A nanobody against an Impact N-terminal domain-containing protein

The starting design is a 126-residue nanobody that lays all three CDR loops across strands and a helix of its target, an Impact N-terminal domain-containing protein from Bacillota.

Target: MKLIKTNTIEIKKSKFLAYNYTITSQDEVKEILQNLKDEHKKARHIVYAYKLPNTAGKSDDKEPRGTAGLPLYNILELNNKENTLLVVVRYFGGTKLGAGPLTRAYKNAGISVLN

Starting design: EVQLLESGGGLVQAGDSLRLSCAASGRGLIILYMGWFRQAPGKEREFVAAIRQILDETYYADSVKGRFTISRDNAKNTVYLQMNSLKPEDTAIYYCAARVRPRRRFSLSQDSFQYWGQGTQVTVSS

Folding the sequences together gives this model.
């Protein structure tokens, strides 16, 4: 597994930390997510999507259904990414985002670490 | 890549204060921690202070606690080490360090930091 690129986006004081990893297996996905969970224990959400040749996965991690994991997964699909894990760690900034702005925040965070 | 540039070192007398700065530049990586290590002649490099960038949590070696303060300017990716009540035993090369890799267990050992500055000399005369 290899960390390719990272970026931070801030919207209404919420911080979205995006991570792009190259992965070869679901075991690597599990290891990366555990590392991020332990590093970012105070984060509100650790959202992800991944694609491997024969499997894929995503999670909203307690964000409203379909607002976080699905935007990241769609980025992987639309850009023909394989062997790729996108993770976005969110620290809540005190101001709630509606579903539209939240979906765009996760999408923009994921796009910012492509290439 | 992350590049670290230290400044502010020099020669001072015991009891004086000195402020070190470390500017981080470069693209593509989130910096999780920035900190300071020091190395006196004939000794191993030792931890001095660190700040966790996202949460502003600070950590200090016992030998500097109460005398040194680490802080940062979020807008500039710069960290500062305010060193008060300096003693001759604080004489060392001070290195800025940055950590970018997430880890499972909390650690401030030097091997948990991936990027290092070239160091700035601090000399405290009696």
């Amino acid at each position: 597994m290899k960390l390719i690129k990272t970026n931070t986006i801030e919207i209404k004081k919420s911080k979205f930390l995006a991570y792009n990893y190259t992965i070869t297996s679901q075991d690597e996905v599990k290891e990366i997510l555990q590392n991020l969970k332990d590093e970012h224990k105070k984060a509100r959400h650790i959202v992800y999507a991944y694609k491997l040749p024969n499997t894929a996965g995503k999670s909203d991690d307690k964000e409203p259904r379909g607002t976080a994991g699905l935007p990241l997964y769609n980025i992987l699909e639309l850009n023909n990414k394989e062997n790729t894990l996108l993770v976005v760690v969110r620290y809540f900034g005190g101001t709630k985002l509606g579903a539209g702005p939240l979906t765009r925040a996760y999408k923009n965070a994921g796009i910012s670490v492509l290439n | 890549e992350v590049q670290l540039l230290e400044s502010g070192g020099g020669l001072v007398q015991a009891g004086d204060s000195l402020r070190l700065s470390c500017a981080a530049s470069g693209r593509g990586l989130i910096i999780l921690y920035m900190g300071w290590f020091r190395q006196a002649p004939g000794k191993e490099r030792e931890f001095v202070a660190a700040i966790r960038q996202i949460l502003d949590e600070t950590y200090y070696a016992d030998s500097v606690k109460g005398r040194f303060t680490i802080s940062r300017d979020n807008a500039k990716n710069t960290v500062y080490l305010q060193m008060n009540s300096l003693k001759p035993e604080d004489t060392a090369i001070y290195y800025c360090a940055a950590r970018v890799r997430p880890r499972r267990r909390f650690s401030l050992s030097q091997d948990s930091f991936q990027y290092w500055g070239q160091g700035t000399q601090v000399t405290v005369s009696s």

Numbering is sequential along each chain, with no antibody scheme. All structures and binding effects here come from computation rather than experiment.

In CDR1, Gly28 and Ile30 hydrogen-bond through their backbones to target Thr6, and Ile30 rests against target Thr6, Asn7, Leu17 and Tyr19. In CDR2, Ile54 and Leu55 meet target Tyr91, while Glu57 pairs with target Lys42. Binder Arg52 and Arg99 form salt bridges with target Glu39, and CDR3's Pro102 nestles between target Tyr19 and the helix. Each mutant is built on, and compared with, the best design so far, called the incumbent.

1. Gly28Asn + Leu55Asp + Arg101Ile scores above the start and becomes the incumbent. Asp55 trades packing on target Lys42 and Tyr91 for a salt bridge with that lysine, which binder Glu57 gives up. Asn28 loses glycine's hydrogen bonds to target Thr6, and position 101 still only grazes target Glu39. The new charge pair may help, but no change is tested alone.

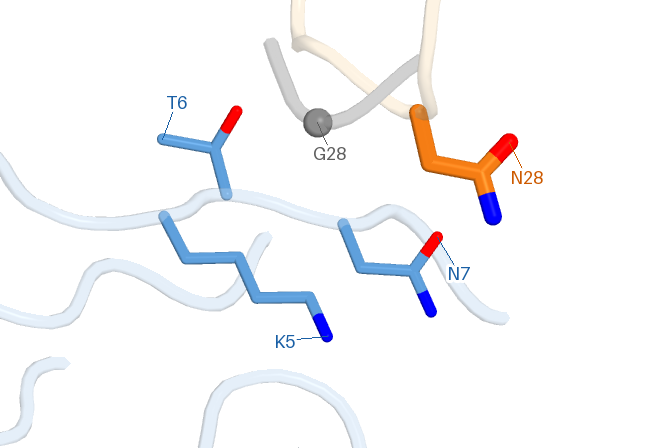
Gly28Asn, with the old residue gray, the new one orange, and target Lys5, Thr6 and Asn7 blue. Only one of the repeated predictions is pictured each time, with dashes for its possible hydrogen bonds; the text goes by what most predictions agree on, which may be fewer bonds.

2. Tyr33Gln + Pro102Leu + Arg103Met scores far below the incumbent, and the binder cannot be placed reliably. Pro102 had fitted against target Tyr19, Asn35, Leu36 and Glu39, with Arg103's backbone bonded to that glutamate. Replacing the rigid proline and its neighbour may unsettle CDR3.

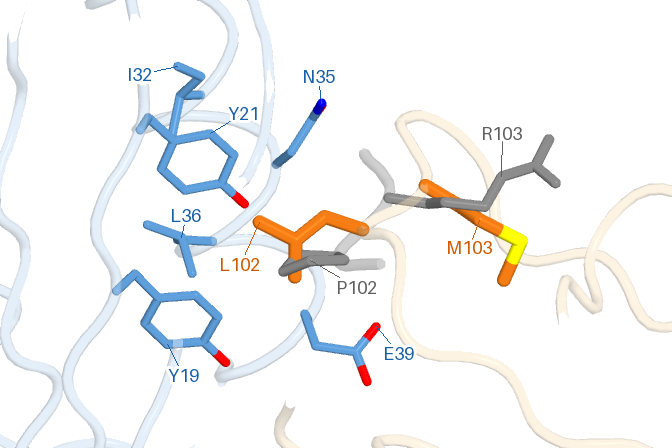
Pro102Leu + Arg103Met with target Tyr19, Asn35, Leu36 and Glu39.

3. With Ile54Trp + Arg104Tyr, the modelled interface deteriorates sharply, leaving no dependable pose. In the incumbent, Ile54 touches target Tyr91, while Arg104 lies along target Gln34 and Asn35. Bulky rings may fit poorly at either site.

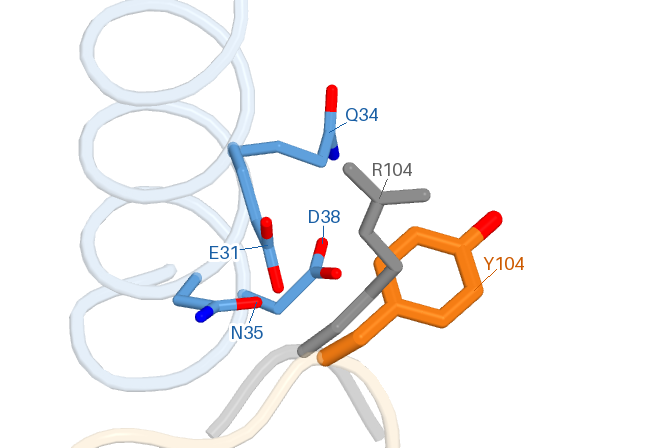
Arg104Tyr with target Glu31, Gln34, Asn35 and Asp38.

4. Leu32Phe + Tyr33Leu + Arg103Asn scores far below the incumbent, and its placement is uncertain. All three original residues border target Glu39, Tyr33 only faintly, so the changes may together disrupt that glutamate's surroundings.

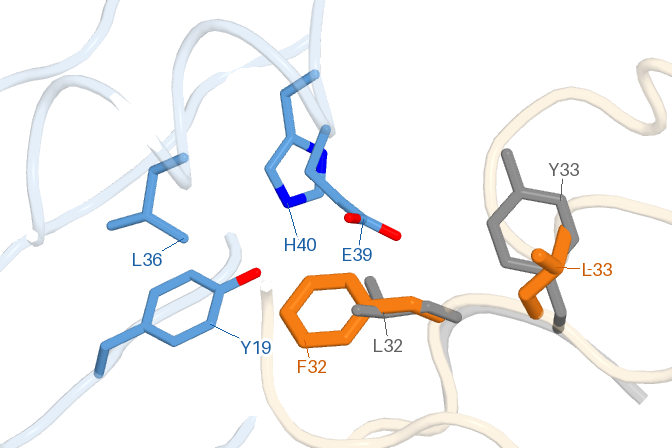
Leu32Phe + Tyr33Leu with target Tyr19, Leu36, Glu39 and His40.

5. Asn28Phe + Pro102Val makes the modelled interface deteriorate greatly. The binder shifts: Val102 meets target Met1 and Tyr21, Phe28 finds no lasting partner, and Ile30 leaves target Thr6 and Asn7 for Leu3 and Ile4. Valine is similar in size to proline but lacks its backbone constraint, which may matter here.

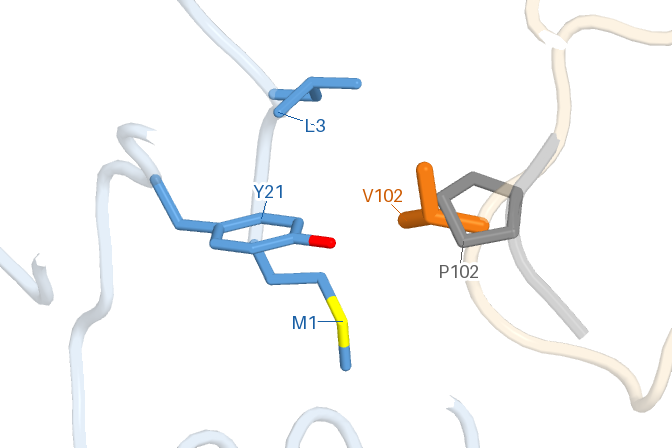
Pro102Val with target Met1, Leu3 and Tyr21, the old binder overlaid on the new pose.

6. Ile30Ser + Leu32His + Asp55Ile scores far below the incumbent and yields no trustworthy pose. Small, polar serine is probably a poor substitute for isoleucine against target Leu17 and Tyr19, and Ile55 cannot form a salt bridge with target Lys42. Histidine's effect cannot be separated from these.

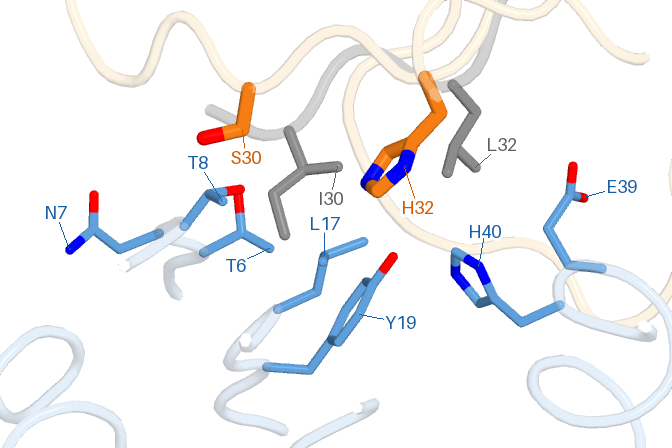
Ile30Ser + Leu32His overlaid on the earlier pose, with target Thr6, Leu17, Tyr19 and Glu39.

7. Under Ile101Asn + Arg105Tyr, the modelled interface deteriorates severely. The binder slides, taking Ile30 from target Thr6 and Asn7 to Leu3 and Ile4. Neither changed position has appreciable target contact before or after, so the contacts leave this movement unexplained.

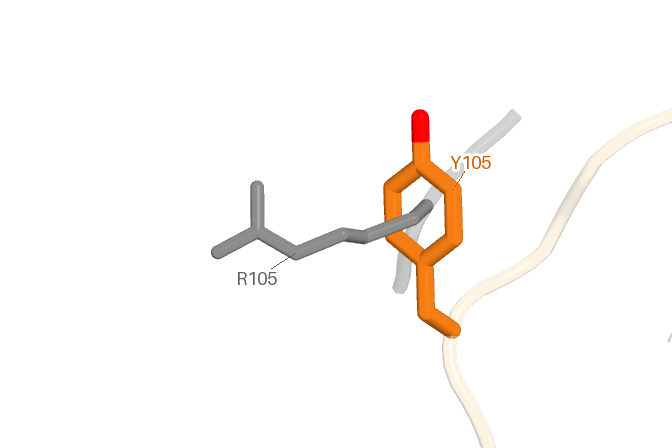
Arg105Tyr, with no target residue near enough to draw.

8. Leu32Tyr + Arg104Tyr scores far below the incumbent, with no reliable placement. Leu32 had leaned on target Glu39, and Arg104 on target Gln34 and Asn35. Tyr104 also appears in mutant 3, hinting that a flexible, positive side chain suits this polar helix face better, though neither mutant isolates it.

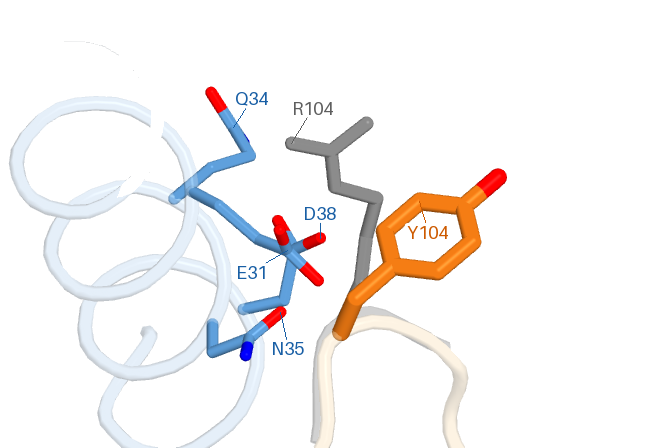
Arg104Tyr overlaid on the earlier pose, with target Gln34, Asn35 and Asp38.

9. With Asp56Gly + Arg105Gly, the modelled interface improves, and both changes are carried forward. Arg105 had no lasting target contact, whereas Gly105 hydrogen-bonds through its backbone to target Asp38. Glycine's freedom may let the loop approach the helix. Position 56 stays unengaged, although an indirect contribution is possible.

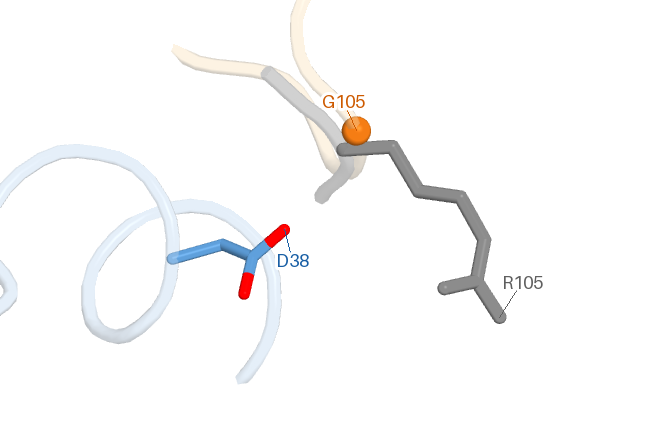
Arg105Gly with target Asp38.

10. Leu29Ile + Leu32Ile + Ile101Thr scores far below the new incumbent. Ile32 only brushes target Glu39, where leucine had packed, and the binder moves, pulling Ile30 off target Thr6 and Asn7. Both new isoleucines branch next to the backbone, which may reshape CDR1 despite their similarity to leucine.

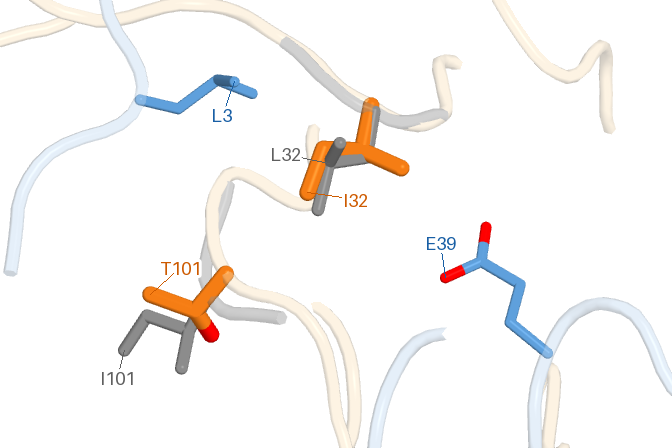
Leu32Ile + Ile101Thr with target Leu3 and Glu39, the old binder overlaid on the new pose.

11. Ile30Thr + Tyr33Glu + Arg103Lys scores far below the incumbent and leaves the pose unresolved. Threonine offers less hydrophobic surface to target Leu17 and Tyr19, and Glu33 could repel target Glu39. Keeping a positive charge at 103 does not suffice in this combination.

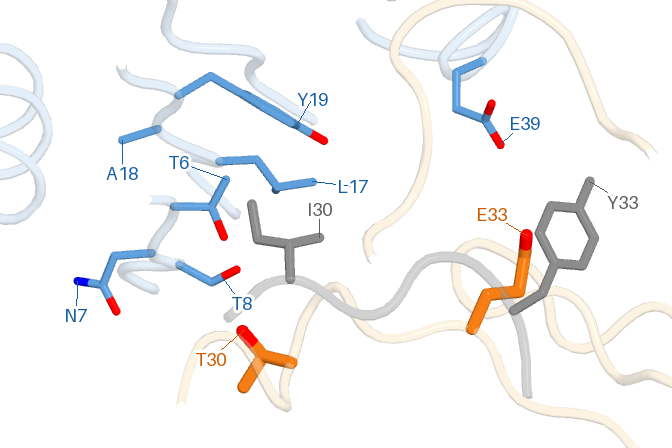
Ile30Thr + Tyr33Glu overlaid on the earlier pose, with target Thr6, Leu17, Tyr19 and Glu39.

12. The modelled interface with Val100Asn + Pro102Glu deteriorates. Glu102 hydrogen-bonds to target Tyr21, but proline's broad packing disappears, and Ile30 shifts from target Thr6 and Asn7 to Leu3. Asn100 has no stable partner. The new bond apparently cannot repay the lost fit.

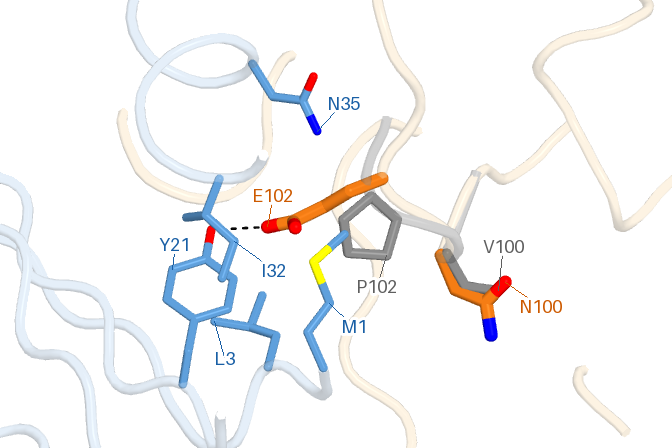
Val100Asn + Pro102Glu with target Leu3, Tyr21 and Asn35, the old binder overlaid on the new pose.

13. Asn28Asp + Ile30Met scores far below the incumbent. Met30 keeps the backbone bond to target Thr6 and most of the packing, but loses target Asn7. Asp28 also lacks the hydrogen bond that Asn28 makes to that residue in this incumbent. A looser hold on the strand may contribute to the drop.

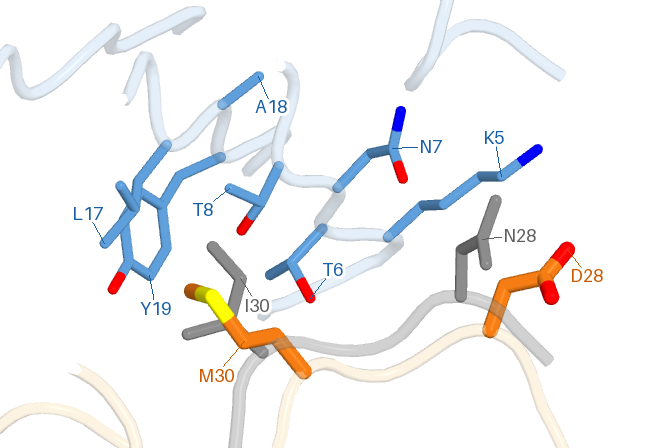
Asn28Asp + Ile30Met with target Lys5, Thr6, Asn7, Leu17 and Tyr19.

14. After Asn28His + Leu32Trp, the modelled interface deteriorates steeply. Trp32 reaches target Leu3, Tyr19 and Leu36, and binder Tyr33 gains a hydrogen bond to target Glu39. However, the pose shifts, detaching His28 from target Asn7 and Ile30 from target Thr6 and Asn7. The large indole may win its contacts by displacing the loop.

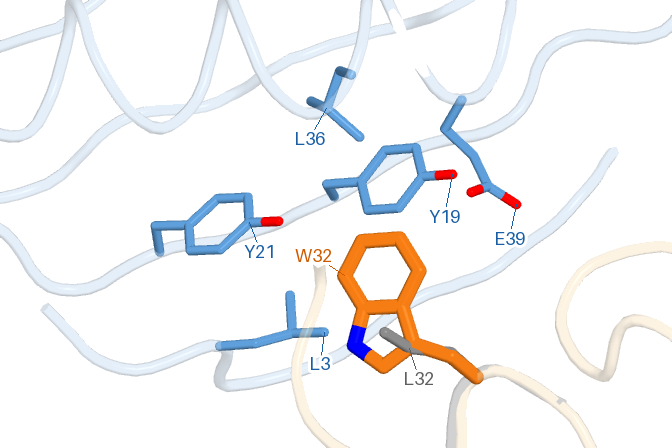
Leu32Trp with target Leu3, Tyr19 and Leu36, the old binder overlaid on the new pose.

15. Leu32His + Gln114Asp scores above the incumbent and replaces it. His32 keeps the packing on target Glu39 and adds both packing and a hydrogen bond with target Tyr19. A compact polar ring plausibly suits this spot, while position 114 stays out of contact, but neither change is isolated. Mutant 6 also carries His32, so its drop may stem from its other changes.

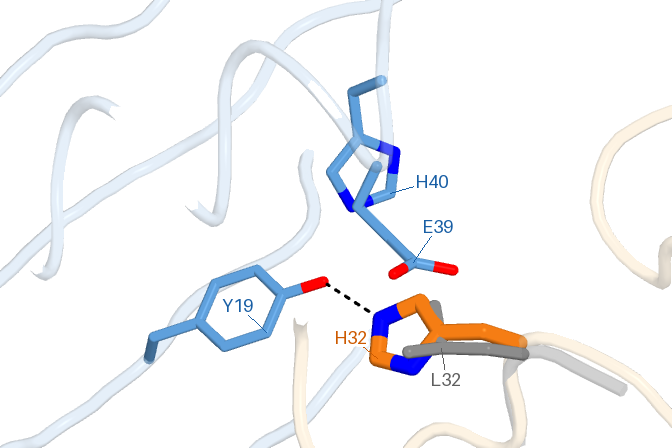
Leu32His with target Tyr19, Glu39 and His40.

16. With Leu29Asn + Arg103His, the modelled interface deteriorates drastically, and no credible pose emerges. Leu29 had only skimmed target Thr6, and Arg103 had bonded to target Glu39 through its backbone, so side-chain contacts offer little explanation.

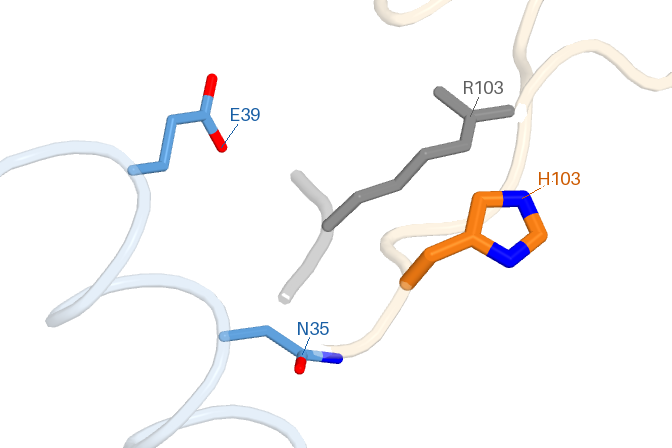
Arg103His with target Asn35 and Glu39.

17. Asn28Leu + Arg103Leu scores far below the incumbent, again without a dependable placement. Asn28 touches target Thr6 and Asn7 only lightly in this incumbent, which points suspicion toward position 103, where arginine may support the loop's shape.

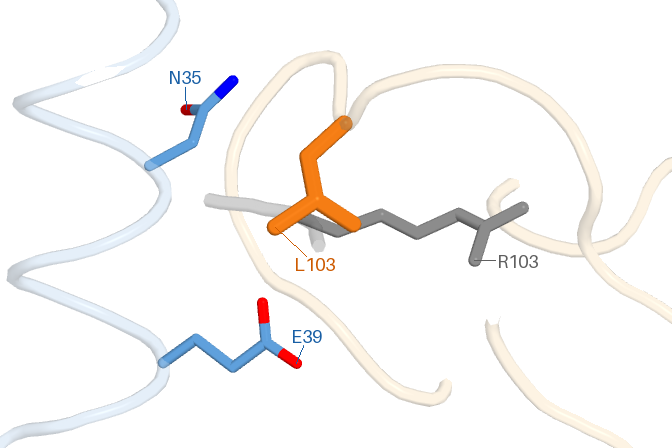
Arg103Leu with target Asn35 and Glu39.

18. Arg103Lys + Gly105Asp scores far below the incumbent, with the pose left uncertain. Both original residues bond to the target helix through their backbones. Asp105 would restrict the loop and bring negative charge toward target Asp38, which may compound the loss of arginine.

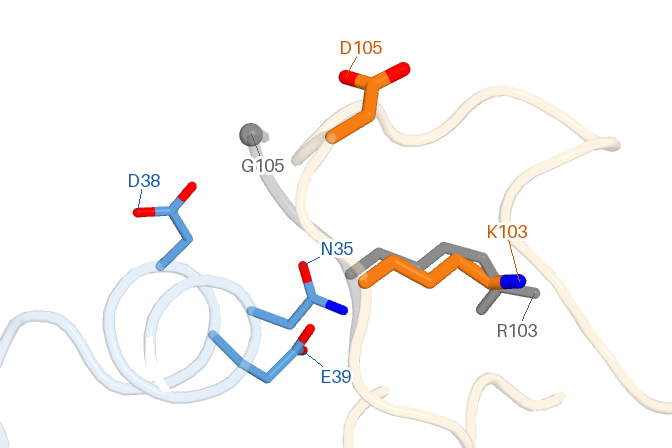
Arg103Lys + Gly105Asp overlaid on the earlier pose, with target Asn35, Asp38 and Glu39.

The best design overall is mutant 15, carrying Gly28Asn + Leu32His + Leu55Asp + Asp56Gly + Arg101Ile + Arg105Gly + Gln114Asp. It scores far above the start, and its interface is predicted with confidence.

Final design: EVQLLESGGGLVQAGDSLRLSCAASGRNLIIHYMGWFRQAPGKEREFVAAIRQIDGETYYADSVKGRFTISRDNAKNTVYLQMNSLKPEDTAIYYCAARVIPRRGFSLSQDSFDYWGQGTQVTVSS

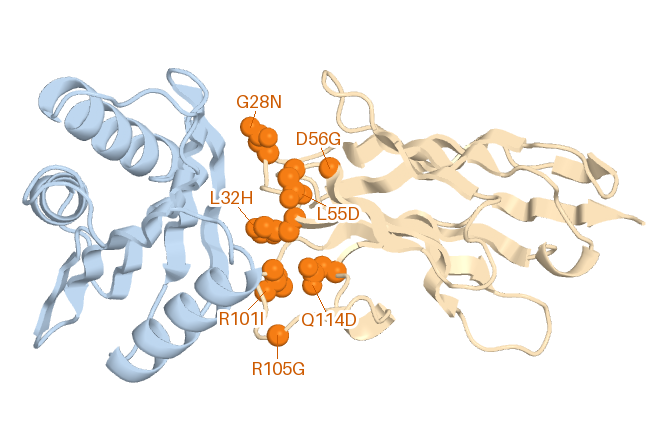
The final complex, with the target pale blue, the binder pale orange, and side chains that differ from the start as orange spheres.

The predictions favor a binder that holds this target's strands and helix together. On the strands, they favor hydrophobic isoleucines: Ile30 against target Thr6, Asn7, Leu17 and Tyr19, and Ile54 against target Leu17 and Tyr91. A compact polar ring, His32, spans target Tyr19 and Glu39. Along the helix, they favor positive Arg99 opposite target Glu39, rigid Pro102, and backbone hydrogen bonds from Arg103, Arg104 and Gly105 to target Glu39, Asn35 and Asp38, respectively. Charge pairing with target Lys42 is less settled, since the final interface shows binder Arg52 close to this like charge and no steady bridge from Asp55.

The predictions disfavor replacing binder Ile30, Pro102 or Arg103, putting rings larger than histidine at 32 or tyrosine at 104, and gaining contacts that draw Ile30 toward target Leu3. Because every mutant combines changes, these preferences for single positions remain inferences.